User: The target is a heme utilization protein: MEATMIRQAAVVLAAVGSVMAAGMAQAASFDGNWSVLLTTSKGNCDKAYRFPVLVSGGRISYAGQSGATAQGGVNPSGQVSARFARGGDTLAASGRVKGDFGMGTWQSPTRECAGSWTAEKR
The starting design is a 71-residue minibinder: QSEKFKEMMKYAVQEAIAKGLSASKIDILFDLLENVAPYLPADYFKDFDPNDPDGPFAKLVAELIAMFKKQ

Predicted structure:
Amino acid sequence: MEATMIRQAAVVLAAVGSVMAAGMAQAASFDGNWSVLLTTSKGNCDKAYRFPVLVSGGRISYAGQSGATAQGGVNPSGQVSARFARGGDTLAASGRVKGDFGMGTWQSPTRECAGSWTAEKR
Amino acid sequence: QSEKFKEMMKYAVQEAIAKGLSASKIDILFDLLENVAPYLPADYFKDFDPNDPDGPFAKLVAELIAMFKKQ
């Protein structure tokens, strides 16, 4: 009970601290530069289109040169919700990231296209 | 949904095993697909054929596996 139980309790407290740090680190681990590949499965949009995205503090921004803007984010559990806009065209994307990988779906009502996306952290 | 979805998930795992992905990467692949595949456009399900690598779901799986093998 005495010194052994005290050391076991200290190990439990350290494990709780480690879980807190791991949780914070997992949120930060989605931050970085991502390469996103859109693949069109419906409509006359390009069959494939690749572009860079920055995730910072879980917030998504477009990192390319085409004048597109991005809004949305990645929550601590890795759920993705994003909206991209360029001129009068819009695209909504949702999905999941885990580790250095992501996937999901997208649709553009303005272009009448839809498909899937994959992503890789660079 | 249930039977077709199970067939598609089985295909994805079998492809990942055949391509030599580690157990941890197969788990990541399964988790990503399980969360997203039910919301894919209907043609992913309608056109799914485990013997046709050109279908949209098969291509999605191939892209994921290729990404995982780079790491």
Where do they meet?

Expert: Every structure and binding effect described here is computed, not measured. The binder lies across the target's strands, mainly using helices 2 and 4. Binder Leu32, Leu33, Val36, Leu60 and Leu64 gather around target Met103, while the binder's C-terminal end covers target Phe101. Aspartates on helix 2 pair with target Arg96 and Lys98.

User: Does the Asp31Gly/Tyr39Met/Glu63Asp variant gain or lose affinity?

Expert: It loses predicted affinity, so the starting design stays. Binder Asp31 forms salt bridges with target Arg96 and Lys98, Tyr39 grazes target Thr105, and Glu63 rests on target Leu37 and Thr118. The variant cannot be placed reliably. Glycine removes a charge and tends to loosen helices, which may contribute.

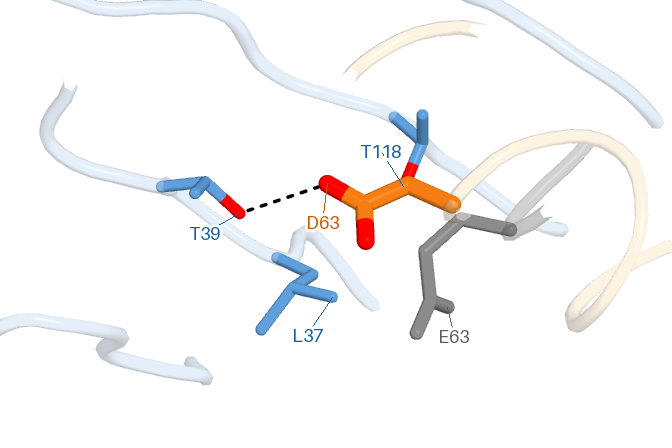
Glu63Asp beside target Leu37, Thr39 and Thr118, with the old side chain gray, the new one orange and target residues blue. In every panel, a dashed line is a polar contact in that particular model; the text counts only contacts that most of the models share.

User: Characterise the binding outcome of Asp27Asn/Leu60Tyr/Gln71Glu.

Expert: Predicted binding is impaired. Originally, binder Asp27 pairs with target Lys98, Leu60 touches target Met103, and Gln71 meets target Phe101. No dependable complex emerges for the variant, so the loss cannot be traced to one replacement.

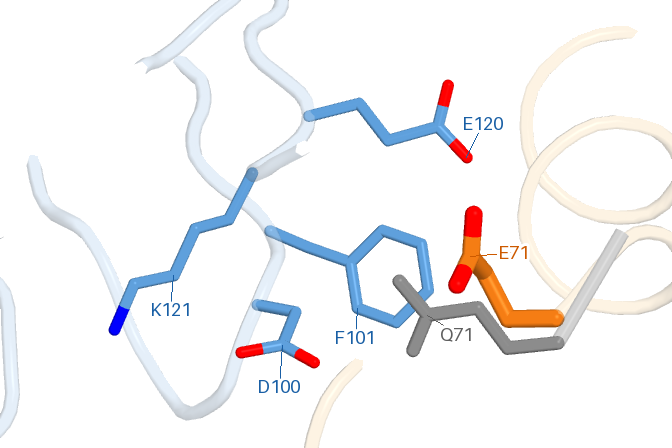
Gln71Glu near target Asp100, Phe101, Glu120 and Lys121.

User: Classify binding with Lys70Arg as increased, decreased or unchanged.

Expert: Greatly increased in the prediction, making this the best design so far. On helix 4, lysine hardly reaches target Glu120, whereas arginine forms a salt bridge with it. That pairing plausibly outweighs the nearby positive charge of target Arg50. Elsewhere, binder Ile28 gains contact with target Phe101, and binder Asn35 loses a hydrogen bond to target Arg96.

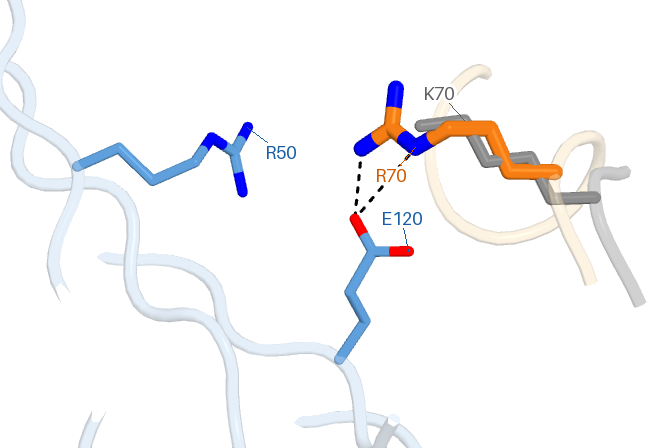
Lys70Arg with target Arg50 and Glu120.

User: True or false: Leu60Val/Glu63Gln/Leu64Gln binds less well than the best design so far.

Expert: True; it is predicted to bind far less well, with no trustworthy placement. Both helix 4 leucines normally touch target Met103, and binder Glu63 pairs with target Arg50. Shrinking one leucine, making the other polar and removing the charge could each contribute.

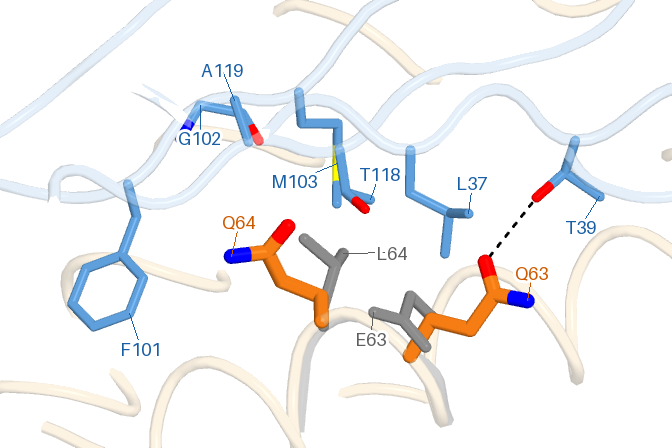
Glu63Gln/Leu64Gln near target Leu37, Phe101, Met103 and Thr118.

User: Tell me whether Leu64Ile gains or loses affinity.

Expert: It loses a great deal of predicted affinity. Leucine reaches target Met103 and Thr118, but isoleucine keeps only Met103. Binder Ile28 and Leu32 also lose contact with target Phe101 and Gly102, respectively. Since the two side chains are isomers, shape seems to matter here beyond hydrophobicity.

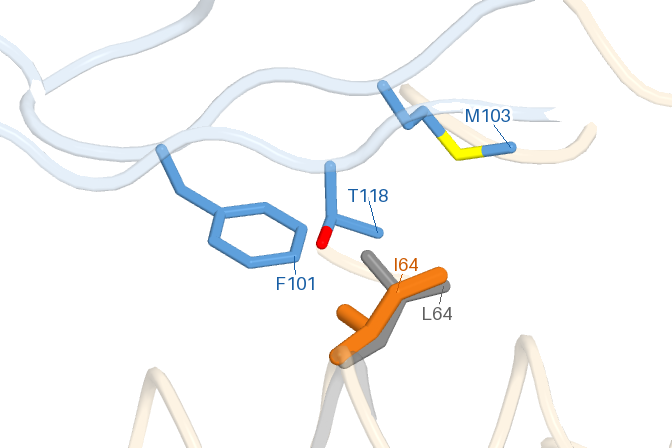
Leu64Ile by target Phe101, Met103 and Thr118, with the old binder overlaid on the new pose.

User: How would you characterise Val36Asn/Met67Ala/Phe68Val?

Expert: Modelled binding is severely impaired. Binder Asn36 hydrogen-bonds to the backbone of target Met103 but gives up valine's contacts with target Gly95 and Gly104. Binder Met67 spans target Phe101, Thr118, Ala119 and Glu120, while alanine keeps only Glu120. Binder Val68 still meets target Phe101. Reduced nonpolar packing may be responsible, though no replacement is isolated.

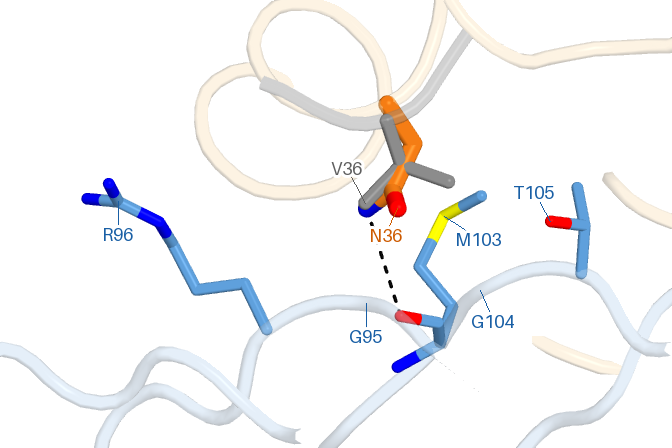
Val36Asn beside target Gly95, Met103 and Gly104.

User: Is binding increased, decreased or unchanged with Leu32Phe?

Expert: Sharply decreased, by prediction. From helix 2, binder Leu32 nestles among target Arg96, Val97, Phe101, Gly102 and Met103. With phenylalanine, the binder finds no convincing position, suggesting that a rigid ring is too bulky for this spot.

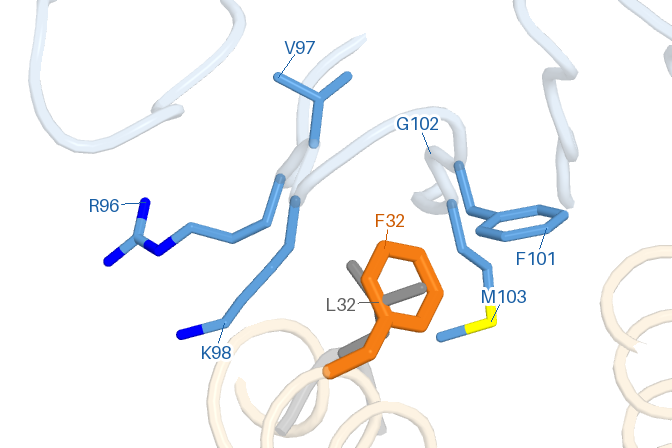
Leu32Phe among target Arg96, Val97, Phe101 and Met103.

User: True or false: Leu60Phe/Phe68Tyr/Arg70Tyr weakens binding.

Expert: True; expected binding is much weaker, and the new contacts are uncertain. Beforehand, binder Leu60 lies against target Met103 and Ser116, and Phe68 against target Phe101. Tyrosine cannot reproduce binder Arg70's salt bridge to target Glu120, and the added bulk elsewhere may also hurt.

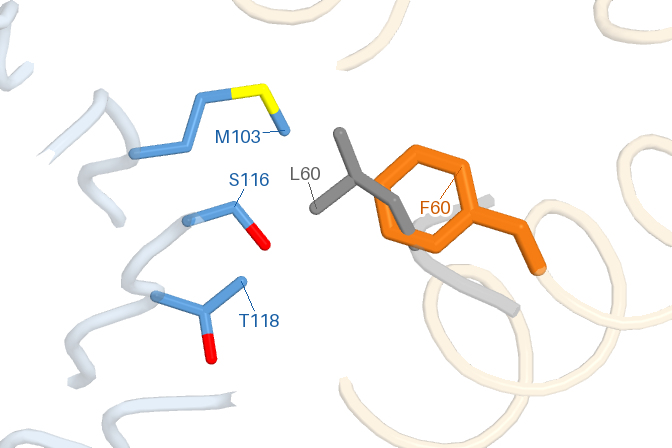
Leu60Phe near target Met103, Ser116 and Thr118.

User: Does Leu60Val alone gain or lose affinity?

Expert: It loses predicted affinity heavily. The shorter valine retains target Met103 but no longer reaches target Ser116. Other contacts rearrange, with both gains and losses, so leucine's length may help set how the whole binder sits.

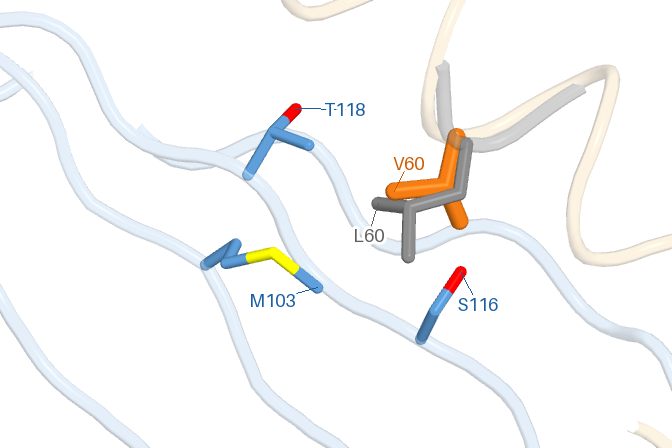
Leu60Val by target Met103, Ser116 and Thr118, with the old binder overlaid on the new pose.

User: Characterise the outcome of Leu33Met/Leu40Phe/Pro41Leu.

Expert: Computed binding is strongly impaired. Binder Met33 keeps leucine's contact with target Met103. In the binder's loop, Phe40 touches target Met103 as well as Thr105, while Leu41 loses proline's faint contacts. Binder Val36 and Tyr44 part from target Gly104 and Ser41, respectively, perhaps because the altered loop shifts its neighbours.

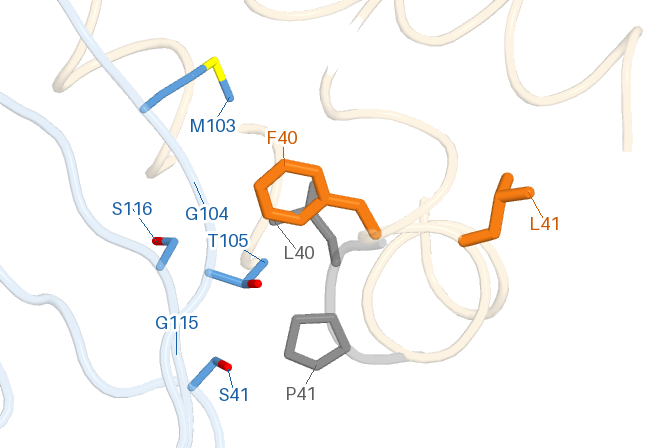
Leu40Phe/Pro41Leu near target Ser41, Met103 and Thr105.

User: Classify the effect of Phe68Met on binding.

Expert: Predicted binding is increased, and the replacement is carried forward. Both side chains reach from helix 4 to target Phe101, and binder Leu40 loses contact with target Thr105. The contacts do not explain the gain, though flexible methionine may fit the target's ring more comfortably.

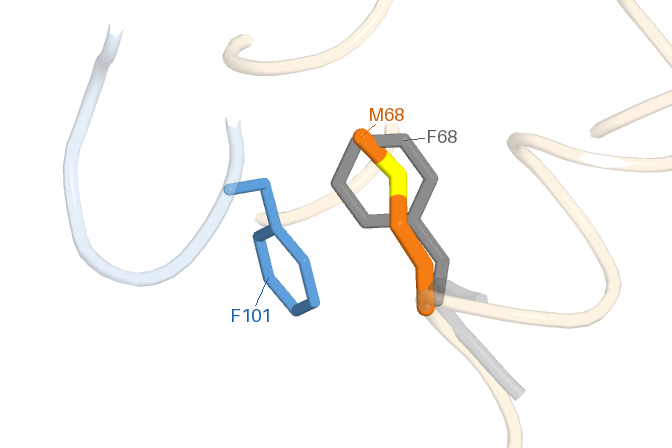
Phe68Met against target Phe101.

User: True or false: Lys59Ile/Glu63Asn/Met67Ala binds less well than the best design so far.

Expert: False; it is predicted to bind better, and all three helix 4 replacements stay. Binder Ile59 brushes target Thr39, where lysine had no steady partner. Binder Asn63 trades a salt bridge with target Arg50 for a hydrogen bond to target Thr39, still touching target Leu37 and Thr118. Binder Ala67 retains only target Glu120. A better fit around Thr39 may offset that lost packing, but the credit belongs to the set.

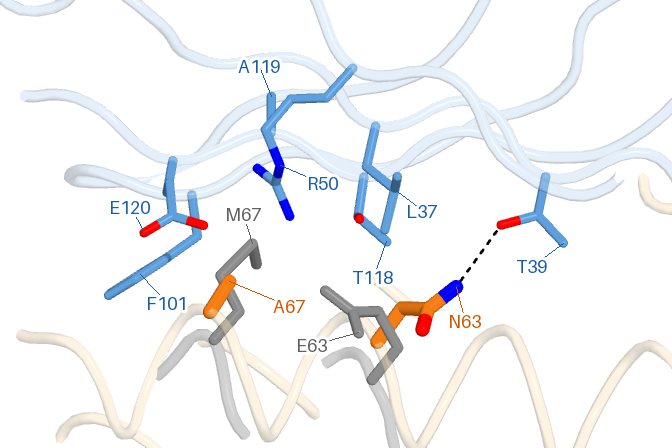
Glu63Asn/Met67Ala near target Thr39, Arg50, Phe101 and Glu120.

User: Tell me whether Asn35Glu gains or loses affinity.

Expert: Neither; predicted affinity is about the same, so the variant is not kept. On helix 2, asparagine already leans on target Arg96, and glutamate adds a salt bridge. Binder Val36 meanwhile loses target Gly95. Surface ion pairs compete with water, which may limit the benefit.

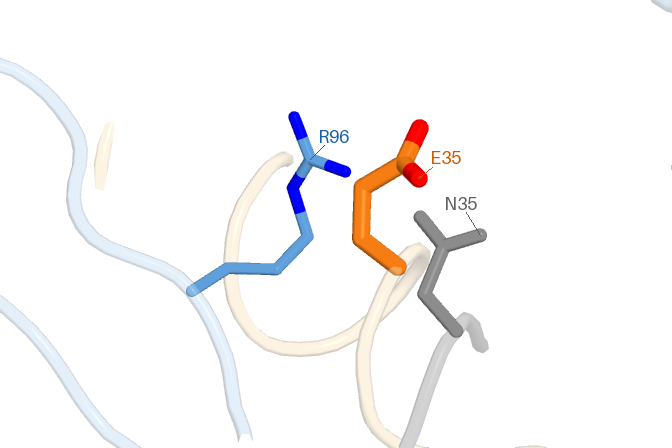
Asn35Glu beside target Arg96.

User: Characterise binding with Ala18Lys/Leu60Arg/Ala67Met.

Expert: It is greatly impaired in the prediction. Binder position 18, in helix 1, has no lasting target contact either way, and Met67 recovers its broad packing. Binder Arg60 abandons target Met103 and only skims target Ser41 and Ser116, while binder Asn63 loses target Leu37 and Thr39. A charge in leucine's nonpolar seat is a plausible cause.

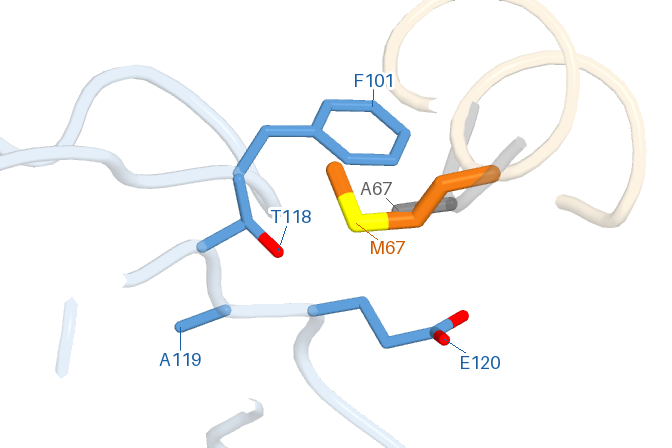
Ala67Met with target Phe101, Thr118, Ala119 and Glu120.

User: Is binding increased, decreased or unchanged with Asn63Arg/Ala67Tyr/Met68Phe?

Expert: Modelled binding is much decreased, without a reliable arrangement of the complex. Beforehand, these binder positions meet target Thr39, Glu120 and Phe101, among others. Three larger side chains together may crowd this face of helix 4.

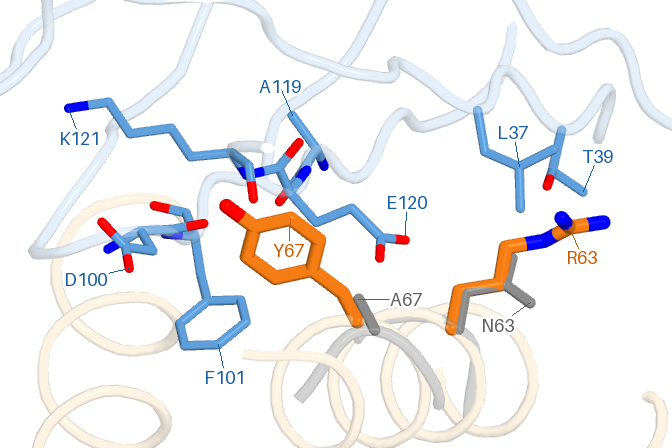
Asn63Arg/Ala67Tyr near target Leu37, Thr39, Phe101 and Glu120, with the variant overlaid on the earlier pose.

User: True or false: Asn35Glu/Tyr39Gly/Tyr44Trp weakens binding.

Expert: False; predicted binding improves, and this becomes the best design so far. Binder Glu35 pairs with target Arg96, and Gly39 lightly touches target Thr105, where tyrosine had no stable contact. On helix 3, Trp44 settles against target Ser116, which tyrosine only grazed. Binder Ile59 also closes onto target Thr39. Since Asn35Glu alone is neutral, the gain probably involves one or both of the other replacements.

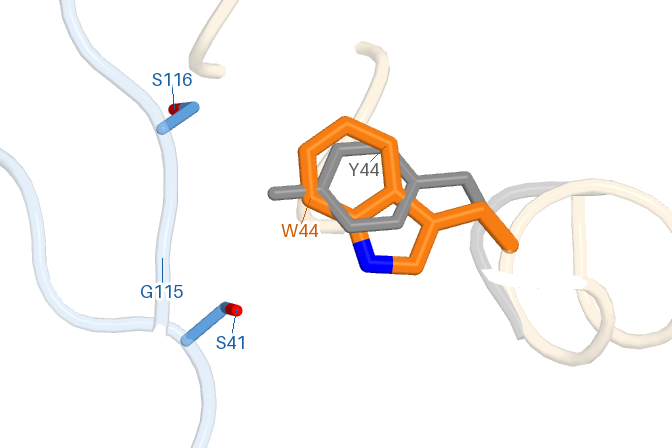
Tyr44Trp beside target Ser41, Gly115 and Ser116.

User: Does Leu60Trp/Asn63Gln/Gln71Glu gain or lose affinity?

Expert: It loses predicted affinity. Binder Trp60 adds contact with target Gly104 and a hydrogen bond to the backbone of target Trp117. However, binder Gln63 loses target Thr118, and Glu71 gives up a hydrogen bond to target Lys121 while approaching target Asp100. Repulsion between those two acids may help outweigh the added packing.

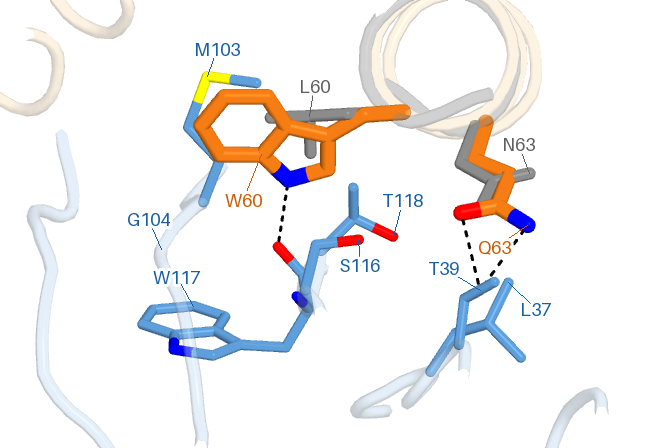
Leu60Trp/Asn63Gln near target Thr39, Met103, Trp117 and Thr118.

User: Characterise the outcome of Gly39Phe/Leu60Tyr/Met68Tyr.

Expert: Expected binding is severely impaired. Aromatic rings replace binder residues lying by target Thr105, Met103 and Phe101, respectively. Crowding is possible, but the modelled complex is too uncertain to show it.

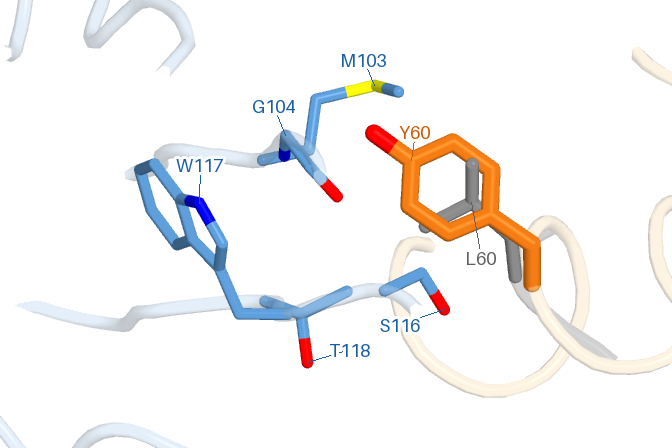
Leu60Tyr near target Met103, Ser116 and Thr118, with the variant overlaid on the earlier pose.

User: Classify the effect of Val36Gln on binding.

Expert: Essentially unchanged in the prediction, so valine stays. Glutamine keeps target Gly95 and Met103 and exchanges target Arg96 for Gly104, while binder Leu33 loses target Met103. Glutamine's methylene groups may stand in for valine's nonpolar surface.

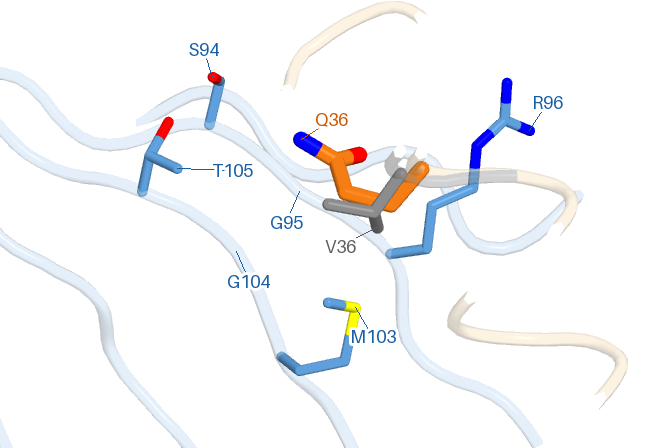
Val36Gln beside target Gly95, Arg96, Met103 and Gly104.

User: Which design is best overall, and what does this target want?

Expert: The best design carries Asn35Glu/Tyr39Gly/Tyr44Trp/Lys59Ile/Glu63Asn/Met67Ala/Phe68Met/Lys70Arg. It is predicted to bind far better than the start, with a confidently modelled interface. Its sequence is: QSEKFKEMMKYAVQEAIAKGLSASKIDILFDLLEEVAPGLPADWFKDFDPNDPDGPFAILVANLIAAMKRQ

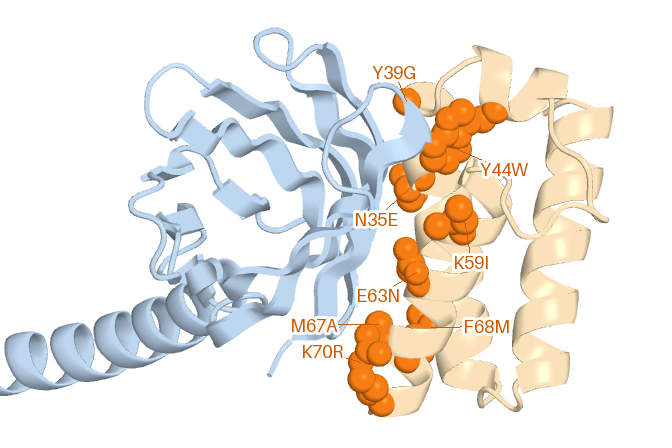
The final complex, with the target pale blue, the binder pale orange and side chains that differ from the start as orange spheres.

The predictions favor a closely fitted nonpolar core around target Met103, with leucine at binder positions 32, 60 and 64, supported by Leu33 and Val36. Glutamine is tolerated at 36. Two choices help on their own: methionine at 68 against target Phe101, and arginine at 70 paired with target Glu120.

Around that core, binder Asp31 and Glu35 complement target Lys98 and Arg96, although the second bridge brings no clear gain alone. Binder Ile59 and Asn63 at target Thr39, Trp44 at target Ser116, and the small Gly39 and Ala67 are favored as parts of combinations.

The predictions argue against phenylalanine at binder position 32, valine at 60 and isoleucine at 64. Every variant with an aromatic residue or arginine at 60 also fares worse, though always alongside other replacements. Preserving the core's shape and refining its rim appears more useful than adding bulk at its centre.